# Designing a minibinder for a YdhG-like protein

The target is a YdhG-like domain-containing protein from Rhodobacterales.

Target sequence: MSDAKTVETDADPRAFVEGVSPSVRAADGLVLLDKFQEWTGWPPRMWGDSIVGFGKYEYNYASGRSGVWPRTGFSPRKANLSIYLMPGVKKYANQLAALGPHKHSVSCLYVTRLARIDLDVLGSIVRASLADMDTIYGPQR

Starting binder sequence: QSLRELLEEFAQGIRENFPGIEASVKDEGDQLVLSLKERDKNAGKKPTGSFDVPVPPIEIFHFNAEVMAADNFASVVAVLQ

Co-folded model of the target and the binder:
Amino acid sequence: MSDAKTVETDADPRAFVEGVSPSVRAADGLVLLDKFQEWTGWPPRMWGDSIVGFGKYEYNYASGRSGVWPRTGFSPRKANLSIYLMPGVKKYANQLAALGPHKHSVSCLYVTRLARIDLDVLGSIVRASLADMDTIYGPQR
Amino acid sequence: QSLRELLEEFAQGIRENFPGIEASVKDEGDQLVLSLKERDKNAGKKPTGSFDVPVPPIEIFHFNAEVMAADNFASVVAVLQ
């Protein structure tokens, strides 16, 4: 374990998601909890206080920073759902064009409501990001 | 996409997610530095906290994800240290 600030914990991801506000965020978060497990084939794990992560990889940066991070995941936030695409969101621009309303910045994809997007498209993006993570970091054990 | 463009995008994300944080990119000649300043409107125009850090290209994607899950300036700084 490195000096990482956000670490994997034994907290229950479903209990966390059920408890977020507003209730529409919790409802959407529960859908993503099941969908990410289906798309990735991995159990959900809590990272820090608010990230639901799936899989993990080791990093050892030239700066000297090292640790572990989830290969993908999401965080239900007050205003939106944050979705983590670690190879960079812009890599999936063709698929994003078909997703529905969203914003993104670097490695975070933001959607306000799942009802407004195509979940099959989101699933295709998540799966594509995991294939890219396999190329960068090797397959998940 | 250039390192400066990535770091500017990261800084913009910080500004949008943390209205009390001024985030900018400084060119220090031999490296680009992410510069963070915390504002408290009751403290006038001077920042109440300050933190500068170089962020190499490969690290930006990871630290962007971790920073956006943080709650406040102190947590953002802790991620980037």

Every structure here is computed rather than measured, as is every gain, loss or lack of change in affinity.

## 1. F10→D

What does F10→D, in the binder's first helix, do to the starting template?

Prediction: Affinity decreases sharply, and the candidate cannot be placed reliably on the target. F10 only grazes target V106, so that contact explains little. The phenylalanine may instead support the binder's own fold, where a charge would fit poorly.

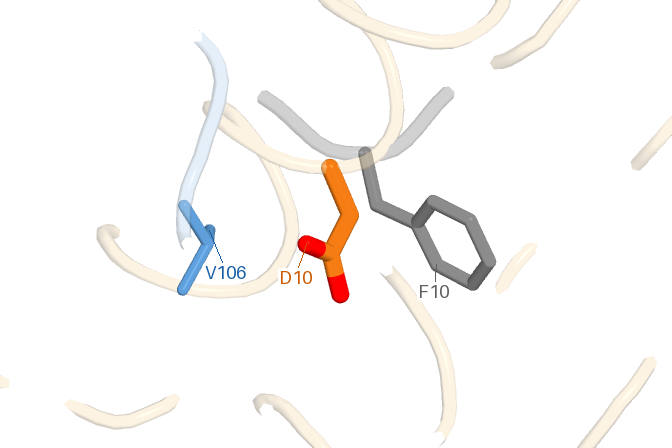
F10→D beside target V106, with the old side chain gray, the new one orange and target residues blue. The close-ups each come from a single predicted structure, whose polar contacts are dashed; some don't hold up in repeat predictions, and the text doesn't count them.

## 2. H62→E

How does the binder's second helix take H62→E?

Prediction: The substitution is very harmful. H62 rests against target Y59, Y61 and W69 and hydrogen-bonds to Y61. Glutamate keeps that bond and adds one to target Y57, but binder F63 leaves Y61. A negative charge among these rings may cost more than the new bond returns.

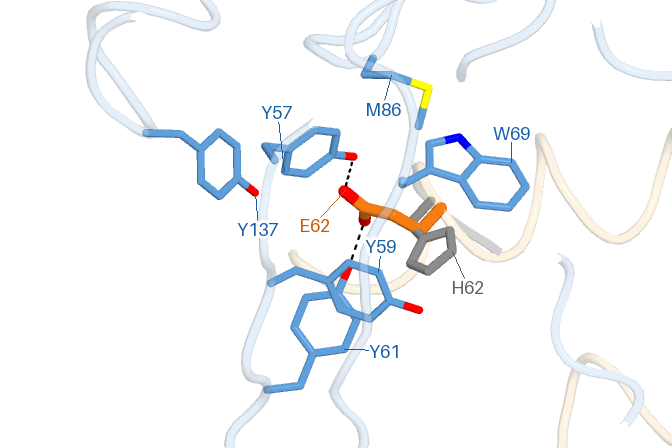
H62→E among target Y57, Y59, Y61 and W69.

## 3. F10→L and V79→T

What if F10→L in the binder's first helix accompanies V79→T in its third?

Prediction: Affinity is much lower. L10, like phenylalanine, hardly reaches the target. T79 gives up valine's packing against target K5, and the backbone of binder L80 loses its hydrogen bond to target R65. Either substitution could be responsible.

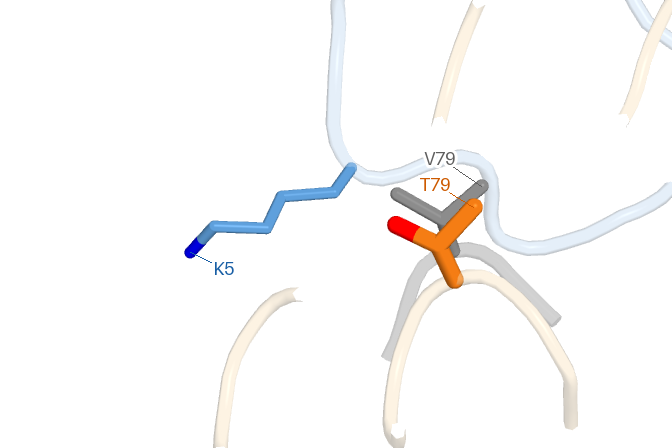
V79→T beside target K5.

## 4. H62→Y

Does H62→Y, a larger ring, suit the second helix?

Prediction: Affinity decreases. Tyrosine hydrogen-bonds to target Y59 and still lies against W69, but both it and binder F63 lose touch with target Y61. The extra bulk may disturb the fit.

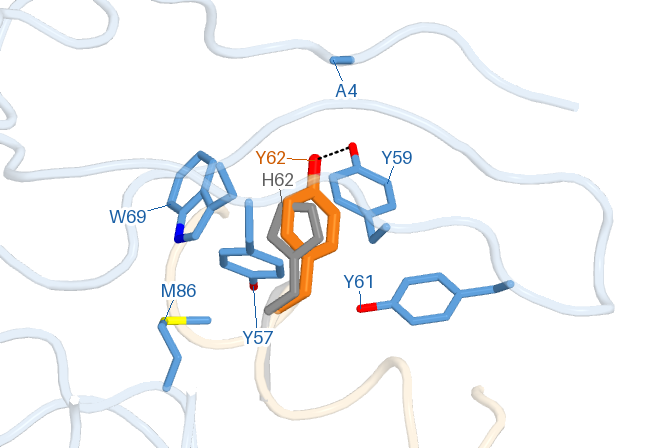
H62→Y among target Y57, Y59, Y61 and W69.

## 5. E66→I

One helical turn along the binder, what does E66→I do?

Prediction: It brings a large decrease in affinity. E66 hydrogen-bonds to the side chain and backbone of target T6 and leans on W69. Isoleucine keeps only the W69 contact, having no polar group to offer. A new salt bridge from binder D71 to target R77 does not make up the difference.

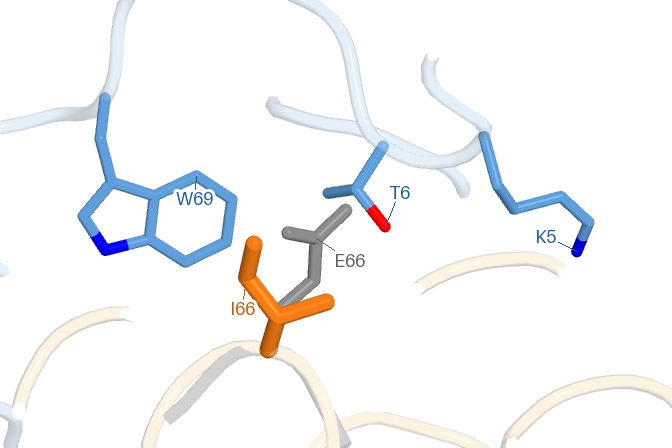
E66→I near target T6 and W69.

## 6. E66→N

How does a short, polar side chain fare, with E66→N?

Prediction: Affinity falls steeply. Asparagine still touches target W69 and bonds to T6, though no longer to its backbone. Binder H62 also loses its bond to target Y61. Polarity alone seems insufficient, and reach may matter too.

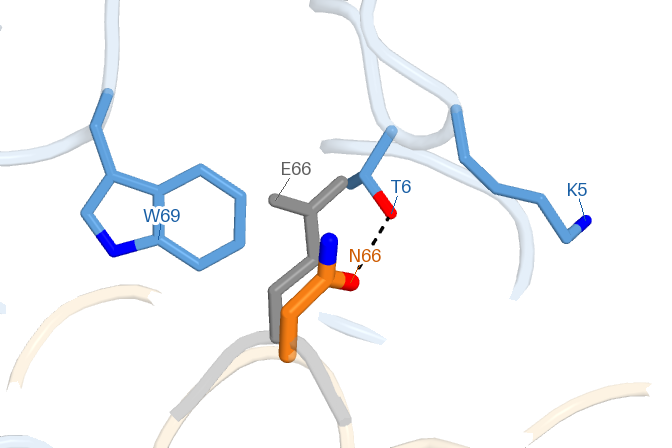
E66→N near target T6 and W69.

## 7. M68→Y

What follows from M68→Y, further along the second helix?

Prediction: Affinity is far lower, with no dependable model of the complex. M68 lies against target C108. A flexible methionine can plausibly adapt to a space that a rigid ring cannot.

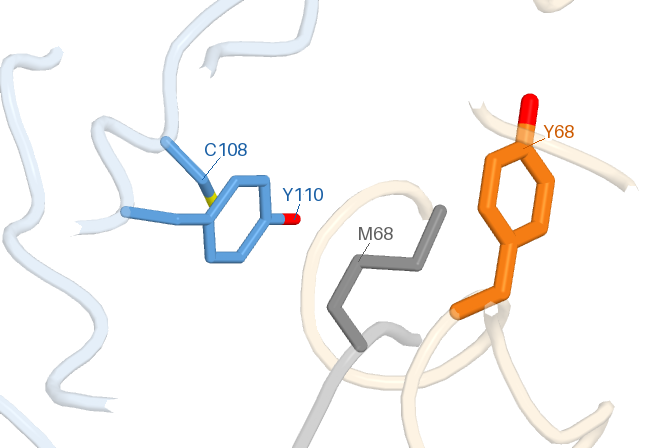
M68→Y near target C108 and Y110.

## 8. H62→F

What about H62→F, a ring with no polar atoms?

Prediction: This is strongly harmful. Phenylalanine packs against target Y59, Y61, R65 and W69 but cannot make histidine's hydrogen bond, and binder F63 again leaves Y61. The site appears to need more than aromatic packing.

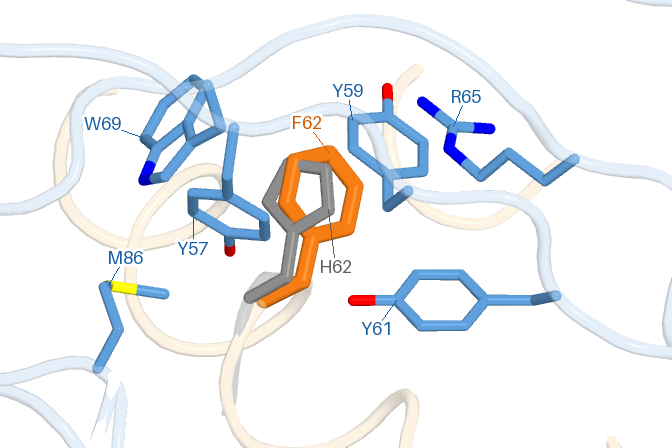
H62→F among target Y59, Y61, R65 and W69.

## 9. E66→L

Where does E66→L, a helix-friendly hydrophobic substitution, leave the binder?

Prediction: Affinity drops greatly, and the binding arrangement becomes uncertain. Leucine cannot supply glutamate's hydrogen bonds to target T6, though no trustworthy new contacts are available to test that explanation.

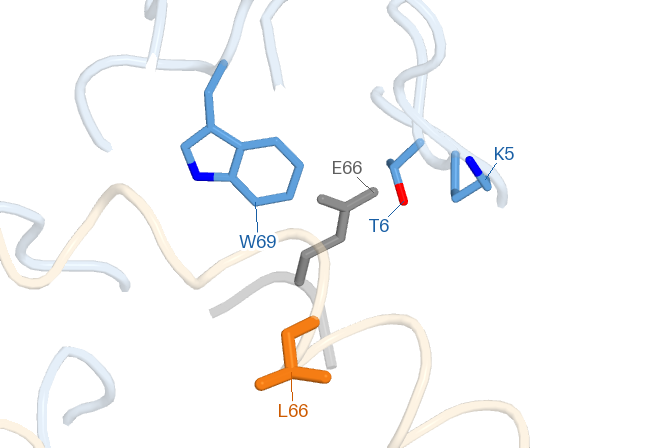
E66→L, overlaid on the template's pose, near target T6 and W69.

## 10. E66→W

How does the largest side chain do here, with E66→W?

Prediction: Affinity is lower. Tryptophan abandons target T6 and settles against Y59, R65 and W69. The decrease is smaller than with isoleucine or leucine, perhaps because packing among the target's rings partly compensates.

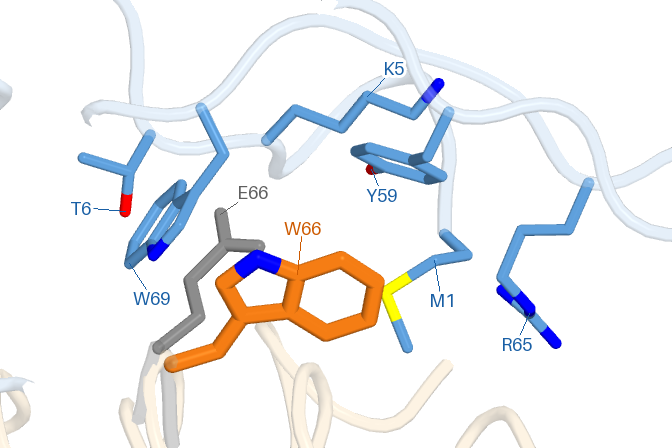
E66→W near target T6, Y59, R65 and W69.

## 11. E9→N

Back in the binder's first helix, what is the effect of E9→N?

Prediction: The substitution is harmful. E9 forms a salt bridge with target K90 and hydrogen bonds with the loop at S105 and V106. Shorter and uncharged, asparagine still touches the loop but loses those polar links, which probably accounts for the decrease.

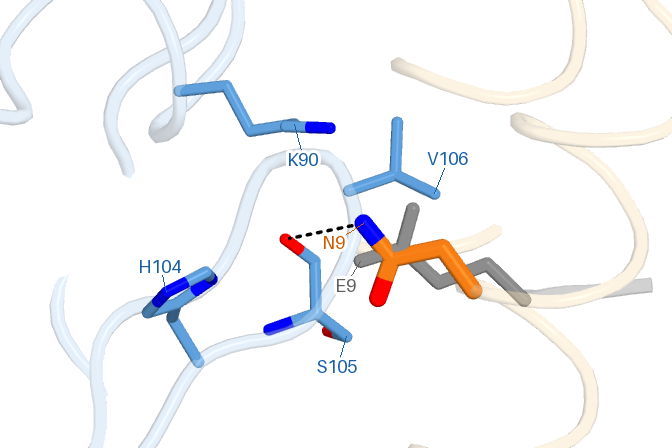
E9→N near target K90, S105 and V106.

## 12. E9→P and E59→G

What happens with E9→P in the first helix and E59→G in the second?

Prediction: Affinity decreases greatly, and no convincing pose emerges. The pair removes the glutamates that form salt bridges with target K90 and R65. Proline and glycine also tend to destabilize helices. These possible causes cannot be separated.

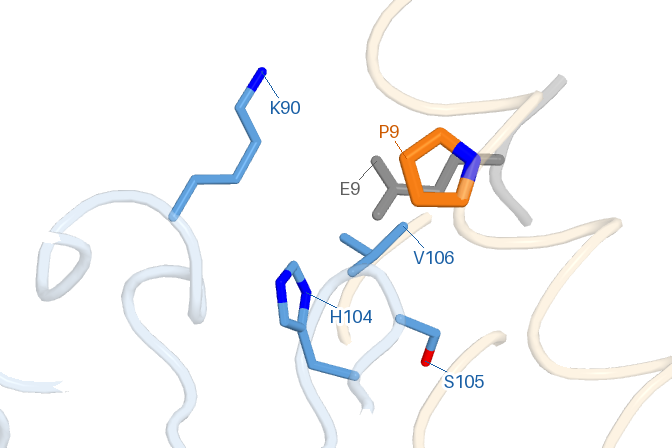
E9→P near target K90, S105 and V106.

## 13. Q1→E and E66→F

How does Q1→E, at the binder's N-terminus, combine with E66→F?

Prediction: Together they lower affinity. E1 forms a salt bridge with target K90, which glutamine only brushes. F66 trades the bonds to target T6 for packing against Y59, while staying on W69. This resembles the tryptophan candidate, but the separate effect of Q1→E is unknown.

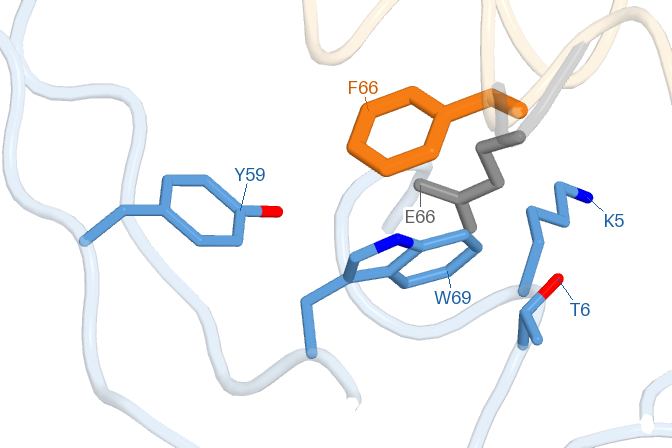
E66→F near target T6, Y59 and W69.

## 14. H62→N and E66→Q

What do two amides, H62→N and E66→Q, do in the second helix?

Prediction: Affinity increases, and this candidate becomes the template. N62 hydrogen-bonds to target Y57. Q66 leaves target T6, packs against Y59 and W69, and takes over the bond to Y61. Binder N64 gains a bond to target S105, although binder E59 loses its salt bridge to R65.

Neutral amides can both donate and accept hydrogen bonds, which may suit this tyrosine cluster. The T6 bonds are evidently dispensable in this setting. Neither substitution is tested alone, so the credit belongs to the pair.

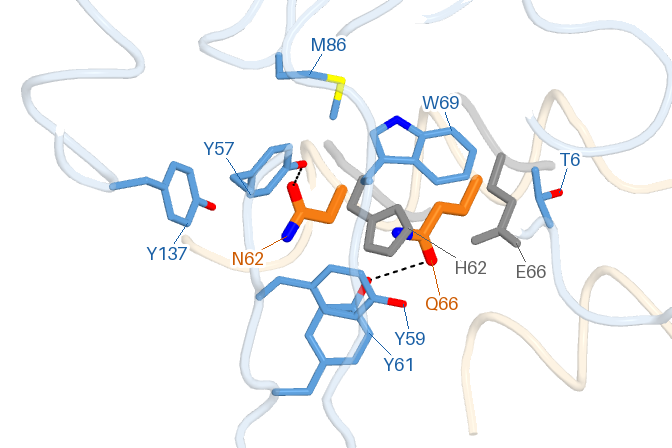
H62→N and E66→Q near target T6, Y57, Y59, Y61 and W69.

## 15. E9→D and Q81→L

How does the new template respond to E9→D and, at its C-terminus, Q81→L?

Prediction: Affinity is much lower. Aspartate keeps the salt bridge to target K90 but loses glutamate's contacts with H104, S105 and V106, plausibly because it is shorter. L81 lacks the backbone bond that Q81 makes to target R65. Both losses may contribute.

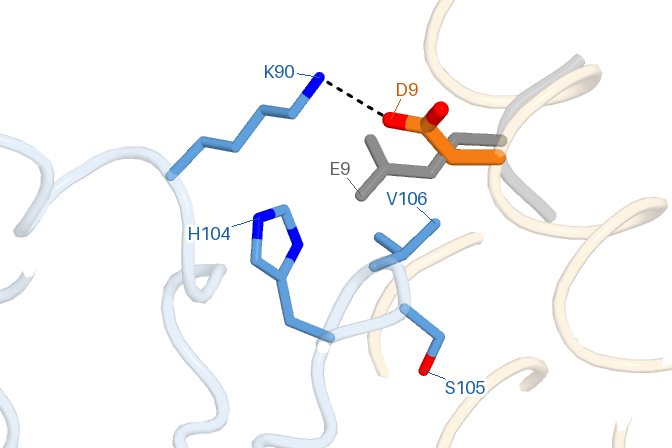
E9→D near target K90, H104, S105 and V106.

## 16. I58→L

Does I58→L, an exchange of isomers in the second helix, matter?

Prediction: It is helpful, and the candidate becomes the template. I58 has no consistent target contact in the previous template, whereas leucine packs against target Y61. Binder E59 regains its links to target S63 and R65, and the backbone of binder P54 also bonds to R65, though N62 and Q66 shed some packing. Leucine branches further from the backbone and favors helices, which may seat this segment better.

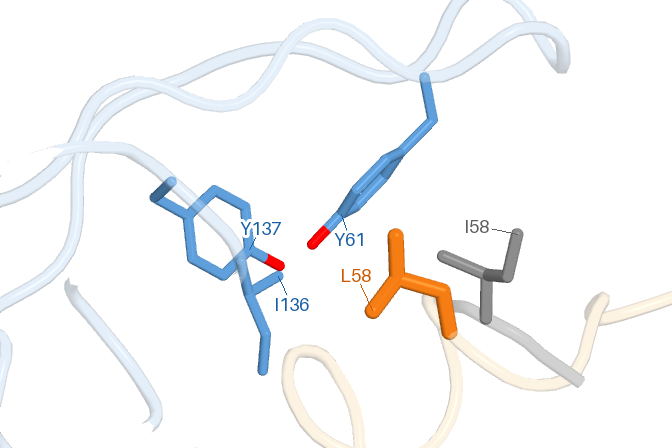
I58→L near target Y61, I136 and Y137.

## 17. A65→W and S75→Q

What comes of A65→W in the second helix with S75→Q in the third?

Prediction: Affinity decreases sharply, and the pose is unreliable. A65 nestles against target W69, Y84 and M86, while S75 has no lasting target contact. Crowding by tryptophan is the likelier cause, but it is not isolated.

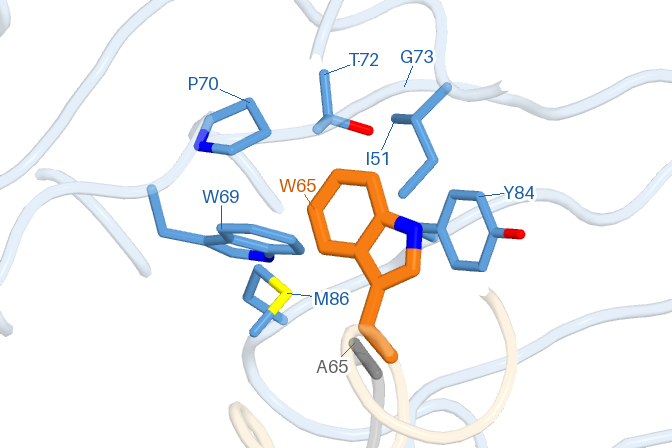
A65→W among target I51, W69, Y84 and M86.

## What this target wants from a binder

The best design carries I58→L, H62→N and E66→Q. Its predicted affinity is far higher than that of the starting binder, and its interface is modelled with confidence.

Final binder sequence: QSLRELLEEFAQGIRENFPGIEASVKDEGDQLVLSLKERDKNAGKKPTGSFDVPVPPLEIFNFNAQVMAADNFASVVAVLQ

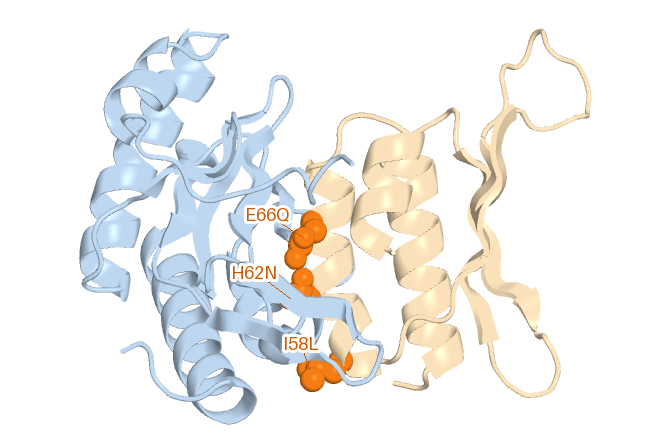
The final complex, with the target pale blue, the binder pale orange and the substituted side chains as orange spheres.

The binder's second helix carries most of the interface. The predictions favor leucine at binder position 58, against target Y61, and a pair of neutral amides at 62 and 66. In the final model, N62 bonds to target Y57 and Y61, while Q66 bonds to Y59 and rests on W69. They disfavor glutamate, tyrosine or phenylalanine at 62, and hydrophobic residues or a lone change to asparagine at 66.

On either side of these, the predictions favor keeping two binder glutamates. E9 has the charge for target K90 and the reach for the H104 loop, and E59 pairs with target R65, though it is never changed alone. Binder F61, F63 and N64 add packing and hydrogen bonds, but no substitutions test them.

The predictions also support a small residue at binder position 65, a flexible methionine at 68, and retaining F10 despite its slight target contact. Large rings at 65 or 68, a charge at 10, and helix breakers at 9 and 59 are best avoided, since each appears in a candidate with no reliable pose.